User: The target is a bacterial DUF370 domain-containing protein. Its site spans loops, strands and part of a helix, and the binder is a nanobody.

Target: MYLHLGQDTVVKLEDIVGIFDIENATISKHTKNYLAEAQRKGRVVNVSSEIPKSFCVCIQNGEVTVYVSQISSVTLKRRSGYIESIANI

Starting nanobody: EVQLVESGGGLVQAGGSLRLFCAASGFTVSDHSMAWLRQAPGKRREWVALIFRVGLTSYAKSVKDRFTISRDNAKNTVSLQMNSLKPEDTAIYFCAKYSSDGDLKIDSWGQGTQVTVSS

In silico complex, binder last:
Amino acid sequence: MYLHLGQDTVVKLEDIVGIFDIENATISKHTKNYLAEAQRKGRVVNVSSEIPKSFCVCIQNGEVTVYVSQISSVTLKRRSGYIESIANI
Amino acid sequence: EVQLVESGGGLVQAGGSLRLFCAASGFTVSDHSMAWLRQAPGKRREWVALIFRVGLTSYAKSVKDRFTISRDNAKNTVSLQMNSLKPEDTAIYFCAKYSSDGDLKIDSWGQGTQVTVSS
């Protein structure tokens, strides 16, 4: 099953680690480490030219990618069926 | 009171570089996601670069790998390093602050600083 992050970007629900508001200030140490790794490796992907509202942390084949989306985290979580509560990191 | 003051704009040849600065007062820059926006004459204001509250950075496709946003918490400033400038980058550049409310909108911006890239 897939989640559409905007434009041409879709991800597998099973690959999603978490979905966050752009202004989120409270993230786990594990999530902070994933963000730092993605930044260092240039794996921060902006999916749209619209002003961002959320970011989605994914692991695909052991590689961390952060997708930056114009779709709110509330909308993405609703579409994913609350995957974040199951895969909490 | 929240204030954002942009500086560092000017006239530059295509292929050149400029560094923009944004001095913030009335809030701490690290407590918010901060963005650079731009608006060319007759065009809509567009997003250019973002530094997240948590420190991640992201860029519009048109400027990725040429522009770098950074934040200096000691000076309470945000900056934008612009390399390999193109005539299409000509615009007024604005430093902007995200609101923390539920709509995640830009709620404050400065007067802007003009960047003109000649061919």

Model: All structures and binding effects here are computed, not measured, and may be mistaken. Numbering is sequential along each chain, and residues are the binder's unless marked as the target's.

User: In CDR2, T57 hydrogen-bonds to target Q39; in CDR3, L104 rests against target D21, E23 and K53. How would T57R+L104G change engagement?

Model: It strengthens predicted engagement, giving the new working design. R57 keeps the backbone bond to target Q39, G104 makes little contact, and S58 and Y59 gain hydrogen bonds to target N46. Removing the leucine may let CDR2 settle better, though neither replacement is tested alone.

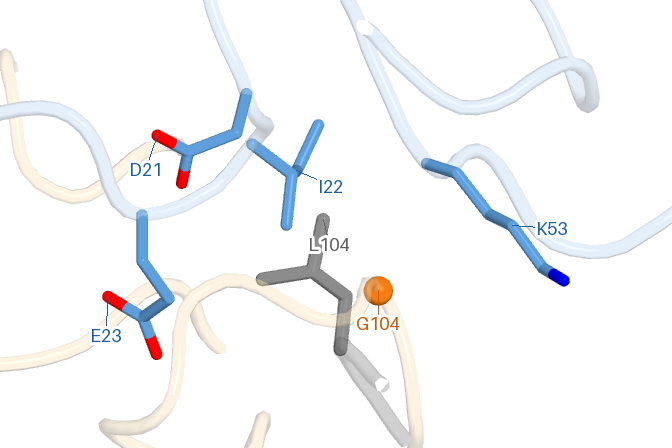
L104G, with the old side chain gray, the new residue orange, and target D21, I22, E23 and K53 blue. Here and below, any dashes link polar atoms that lie close in one sampled model; the discussion ignores those that don't recur across predictions.

User: F52 in CDR2 lies against target I22, F55 and V68, and I106 in CDR3 against target I51. Is F52K+I106L harmful or helpful?

Model: Very harmful, by prediction. K52 reaches target F55 and the backbone of target I22 but leaves target V68, while L106 only grazes its partner. This hydrophobic patch probably accommodates a charge poorly.

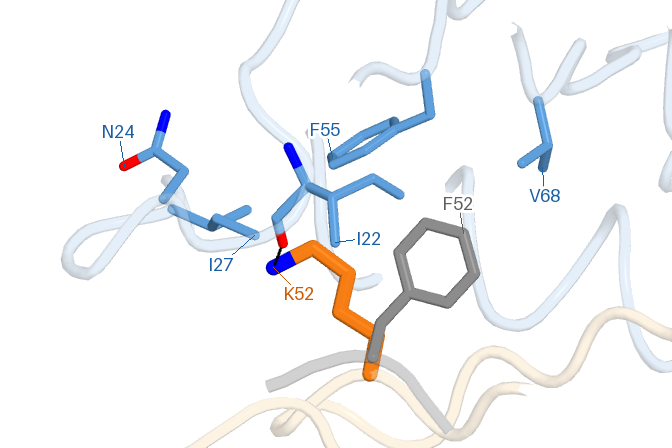
F52K beside target I22, F55 and V68.

User: S33 in CDR1 hydrogen-bonds to target I22 and E23, while G104 hardly meets the target. How would S33K+G104Y fare?

Model: Likely worse than the working design. K33 forms a salt bridge with target E23 and Y104 bonds to target N24, but the binder shifts and framework L37 and W47 lose contacts. The added bulk may displace it.

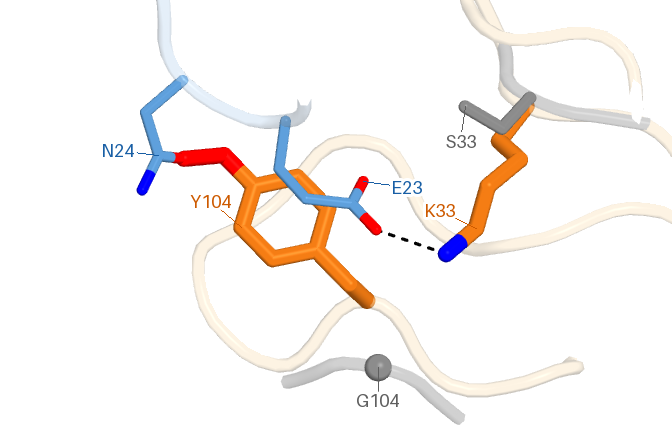
S33K+G104Y near target E23 and N24, with the old binder laid onto the new pose.

User: This round replaces S33 again, along with CDR2's S58, which bonds to target N46. Is S33H+S58I a stronger binder?

Model: No, it is predicted to be far weaker. No reliable pose emerges, so contacts cannot explain the result.

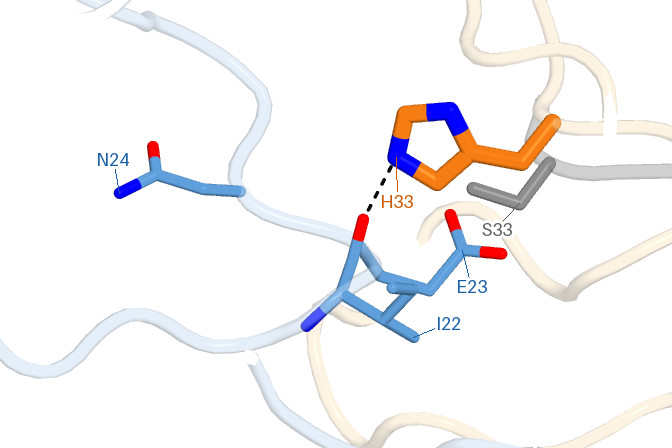
S33H beside target I22, E23 and N24.

User: H32 in CDR1 brushes target E23, and L56 in CDR2 contacts target Q39 and V44. Should H32F+L56V keep, gain or lose binding?

Model: It is expected to keep it, and the working design stays. F32 remains peripheral and V56 meets target L35 instead. A new salt bridge from R53 to target E23 may help offset hydrogen bonds lost elsewhere.

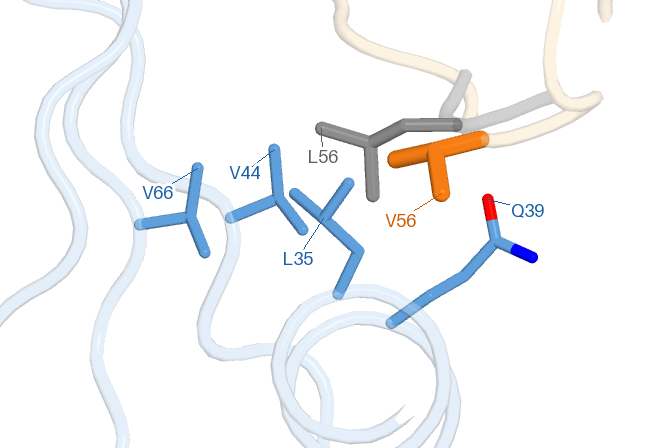
L56V among target L35, Q39, V44 and V66.

User: S58 still bonds to target N46, and I106 touches target I51. Would S58Y+I106L bind better or worse?

Model: Better, as modelled, and both replacements carry forward. Y58 keeps the hydrogen bond and spreads over target V44, N46, P52 and V68, while L106 stays on target I51. The ring plausibly fills space that serine leaves empty.

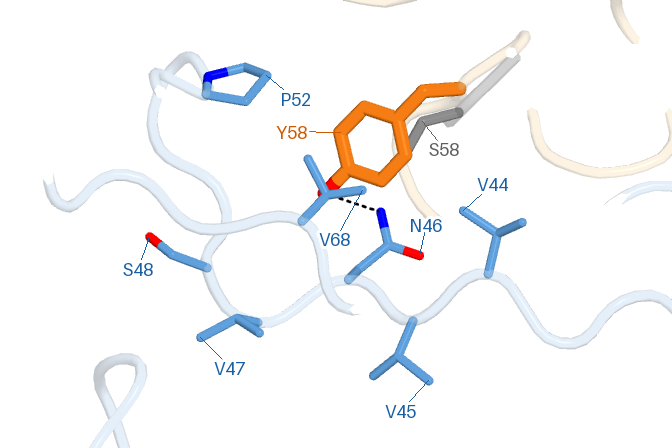
S58Y among target V44, N46, P52 and V68.

User: G55 in CDR2 has no lasting contact, and G102 in CDR3 skims target D21. How would G55Y+G102K change engagement?

Model: It greatly weakens predicted engagement. Y55 reaches target K32 and K102 meets target D21 and E23, but R53 and K61 lose contacts. Either glycine may permit a loop shape that larger residues resist.

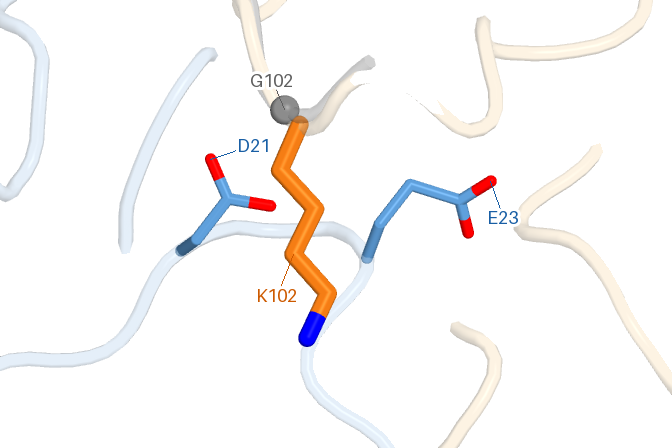
G102K beside target D21 and E23.

User: R57's backbone bonds to target Q39. Y98 in CDR3 contacts target I22, E23 and I51 and bonds to the backbone of target P52. Is R57T+Y98P harmful or helpful?

Model: Very harmful, the predictions suggest. T57 regains its extra bond to target Q39, but P98 merely grazes target E23. Losing the ring probably empties part of the interface, and proline may distort the loop.

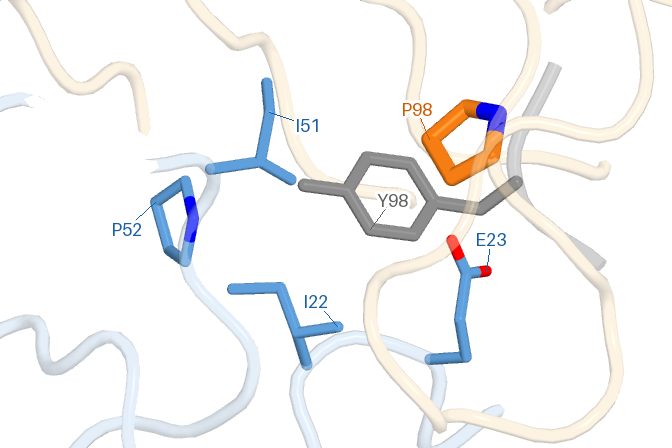
Y98P among target I22, E23, I51 and P52.

User: R53 in CDR2 leans on target E23 and A25, and S99 in CDR3 brushes target E23. How would R53F+S99A fare?

Model: Likely far worse than the working design. F53 lies on target N24, A25 and I27, A99 stays marginal, and W47 loses its bonds to target S49 and E50. Arginine's charge may matter beside the acidic target E23.

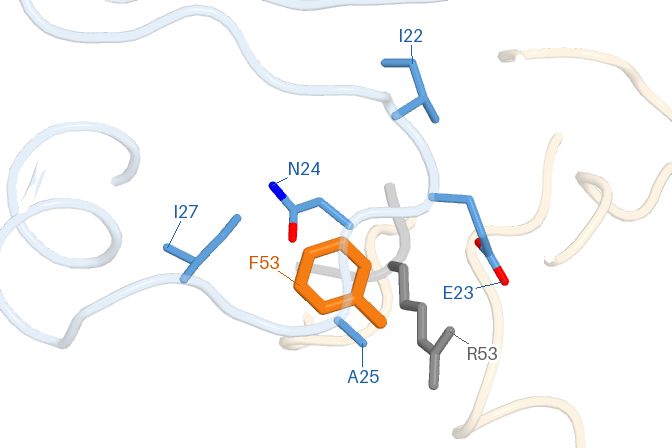
R53F near target E23, N24, A25 and I27.

User: Y58 covers target V44, N46, P52 and V68, and L106 meets target I51. Is Y58L+L106Y a stronger binder?

Model: No, its computed binding is weaker. Y106 still meets target I51, but L58 reaches only target N46 and V68, without a hydrogen bond. That smaller footprint is a likely cause.

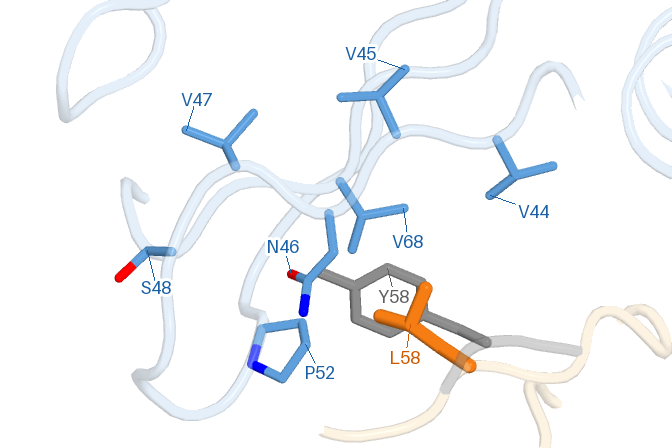
Y58L among target V44, N46, P52 and V68.

User: F52 sits on target I22, F55 and V68, and G102 skims target D21. Should F52R+G102R keep, gain or lose binding?

Model: It is expected to lose a great deal. R52 touches target F55 and bonds to the backbone of target I22 and N24, while R102 adds little. As with lysine, polar bonds seem a poor exchange for hydrophobic packing.

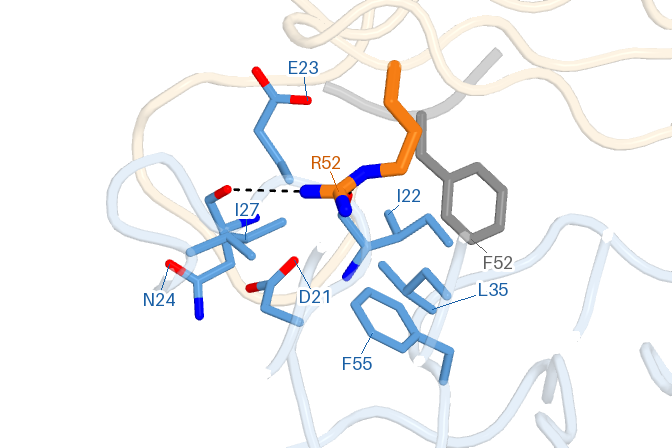
F52R near target I22, N24 and F55.

User: Starting from that same F52 packing, with S99 grazing target E23, would F52A+S99A bind better or worse?

Model: Worse, by prediction. A52 scarcely reaches target I22, and A99 remains marginal. The loss is milder than in the rounds with lysine or arginine at 52, perhaps because a gap costs less than a buried charge.

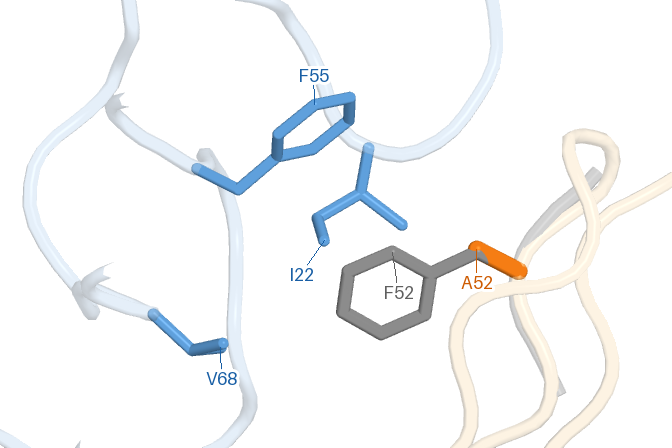
F52A beside target I22, F55 and V68.

User: S33 bonds to target I22 and E23, and S100 in CDR3 lightly touches the latter. How would S33K+S100Y change engagement?

Model: It sharply weakens modelled engagement. K33 again pairs with target E23, Y100 brushes target N24, and the binder shifts, losing hydrogen bonds from H32 and W47. Both rounds with K33 move the binder, suggesting there is too little room for lysine.

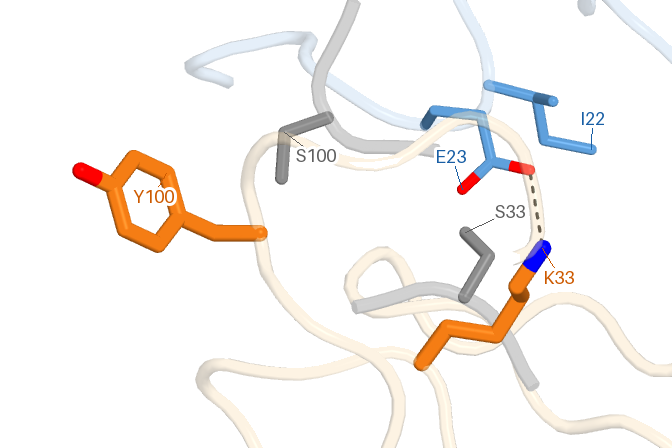
S33K+S100Y near target I22 and E23.

User: H32 now bonds to target E23, and Y58 covers the patch around target N46. Is H32Y+Y58S harmful or helpful?

Model: Harmful, according to the predictions. Y32 loses its hydrogen bond, while S58 bonds to target N46 but gives up the ring's packing. This supports a role for Y58, although H32Y may share the cost.

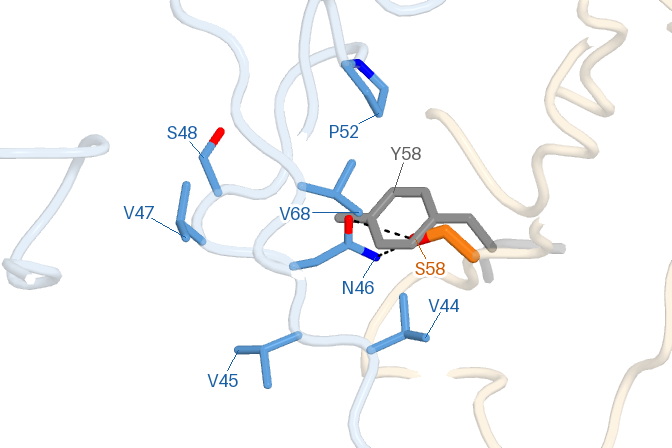
Y58S among target V44, N46, P52 and V68.

User: G55 has no stable partner, and L106 rests on target I51. How would G55A+L106R fare?

Model: Likely far worse than the working design. Neither new residue holds a contact, and the binder shifts. Arginine probably suits target I51 poorly, and even alanine may strain the turn at 55.

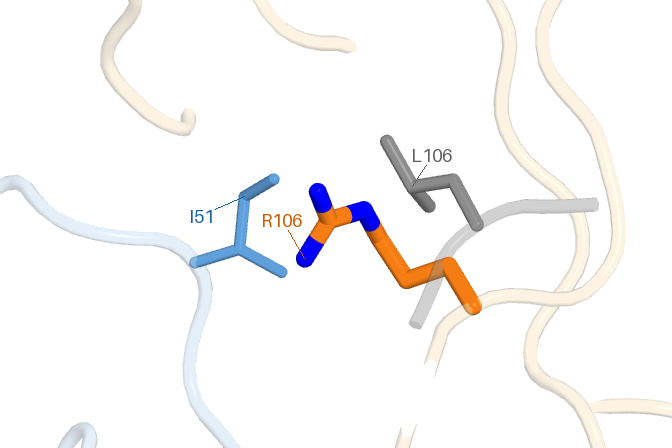
L106R beside target I51.

User: L50 in CDR2 contacts target P52, while G55 remains free of steady contacts. Is L50F+G55T a stronger binder?

Model: No, it is predicted to be much weaker. F50 meets target I51 and P52 and T55 skims target Q39, but R53 loses its packing. Every round replacing G55 fares badly, hinting that CDR2 needs glycine there, though another replacement always accompanies it.

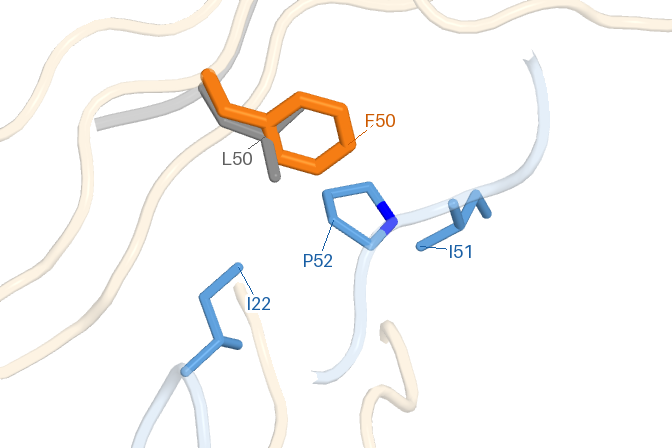
L50F near target I22, I51 and P52.

User: In CDR2, Y59's backbone bonds to target N46, and S99 still grazes target E23. Should Y59W+S99M keep, gain or lose binding?

Model: It is expected to keep it, and neither replacement is adopted. Contacts are unchanged, probably because W59 offers the same backbone and M99 stays peripheral.

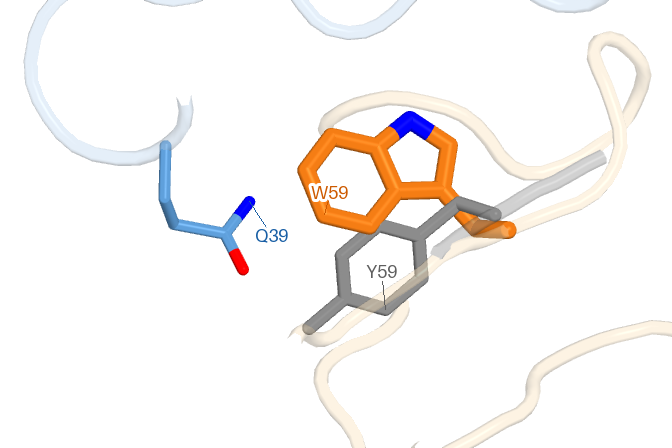
Y59W with target Q39.

User: R53 contacts target E23 and A25, and its neighbor V54 nestles among target A25, I27, L35 and F55. Would R53Y+V54Y bind better or worse?

Model: Far worse, as computed. Y53 trades its packing for a bond to the backbone of target A25. Y54 keeps most of valine's partners, but F52, L56 and Y98 lose contacts. The rings may crowd the interface, and arginine's charge is again missing.

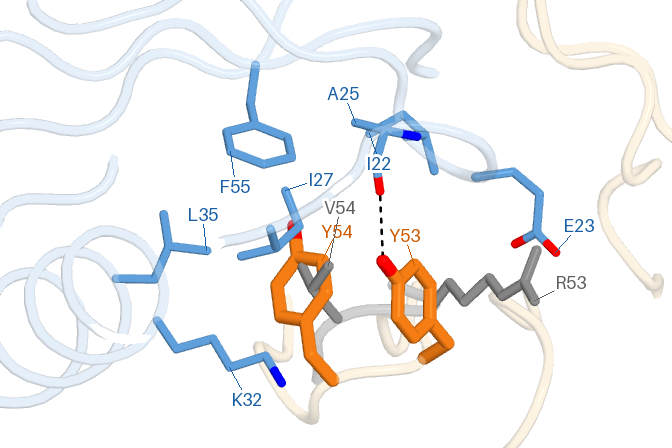
R53Y+V54Y among target E23, A25, I27, L35 and F55.

User: Y98 lies against target I22, E23 and I51 and bonds to target P52, while S100 brushes target E23. How would Y98F+S100G change engagement?

Model: It strengthens predicted engagement, and both replacements join the working design. F98 keeps the packing without the hydrogen bond. The backbones of G100 and G102 now bond to target E23, as H32 and S33 release it. The hydroxyl seems dispensable, and glycine may let CDR3 curl around the glutamate.

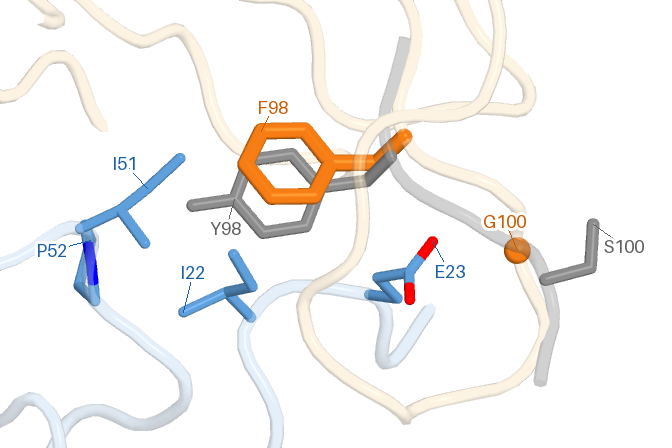
Y98F+S100G among target I22, E23, I51 and P52.

User: Which design is best overall?

Model: The one carrying T57R+S58Y+Y98F+S100G+L104G+I106L. It is predicted to bind far better than the start, with a confidently modelled interface.

Final nanobody: EVQLVESGGGLVQAGGSLRLFCAASGFTVSDHSMAWLRQAPGKRREWVALIFRVGLRYYAKSVKDRFTISRDNAKNTVSLQMNSLKPEDTAIYFCAKFSGDGDGKLDSWGQGTQVTVSS

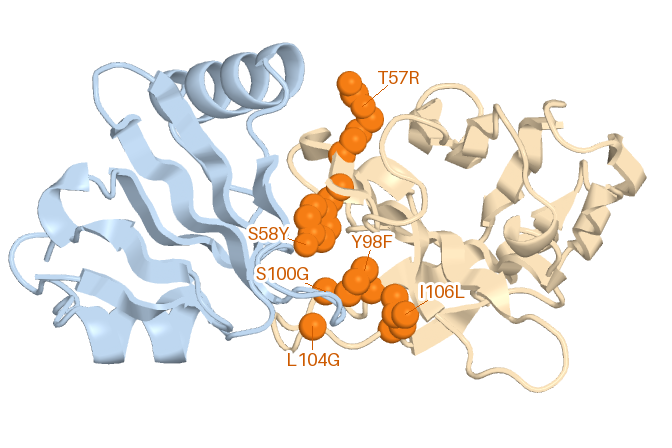
The final complex, with the target pale blue, the binder pale orange, and side chains differing from the start as orange spheres.

User: What does this target want from a binder?

Model: The predictions favor an aromatic core: F52 on target I22, P52, F55 and V68; Y58 on target N46, P52 and V68; and F98 on target I22, E23 and I51. Hydrophobic W47, L50, V54, L56 and L106 surround it, while the backbones at 57 and 59 bond to target Q39 and N46.

Around target E23, they favor a small serine at 33, arginine at 53 and glycines at 100, 102 and 104. Since the replacements come in pairs, these individual preferences are inferences. The predictions argue against charge at 52 or 106, bulk at 33, removing the core rings and replacing G55, even when new contacts appear in exchange.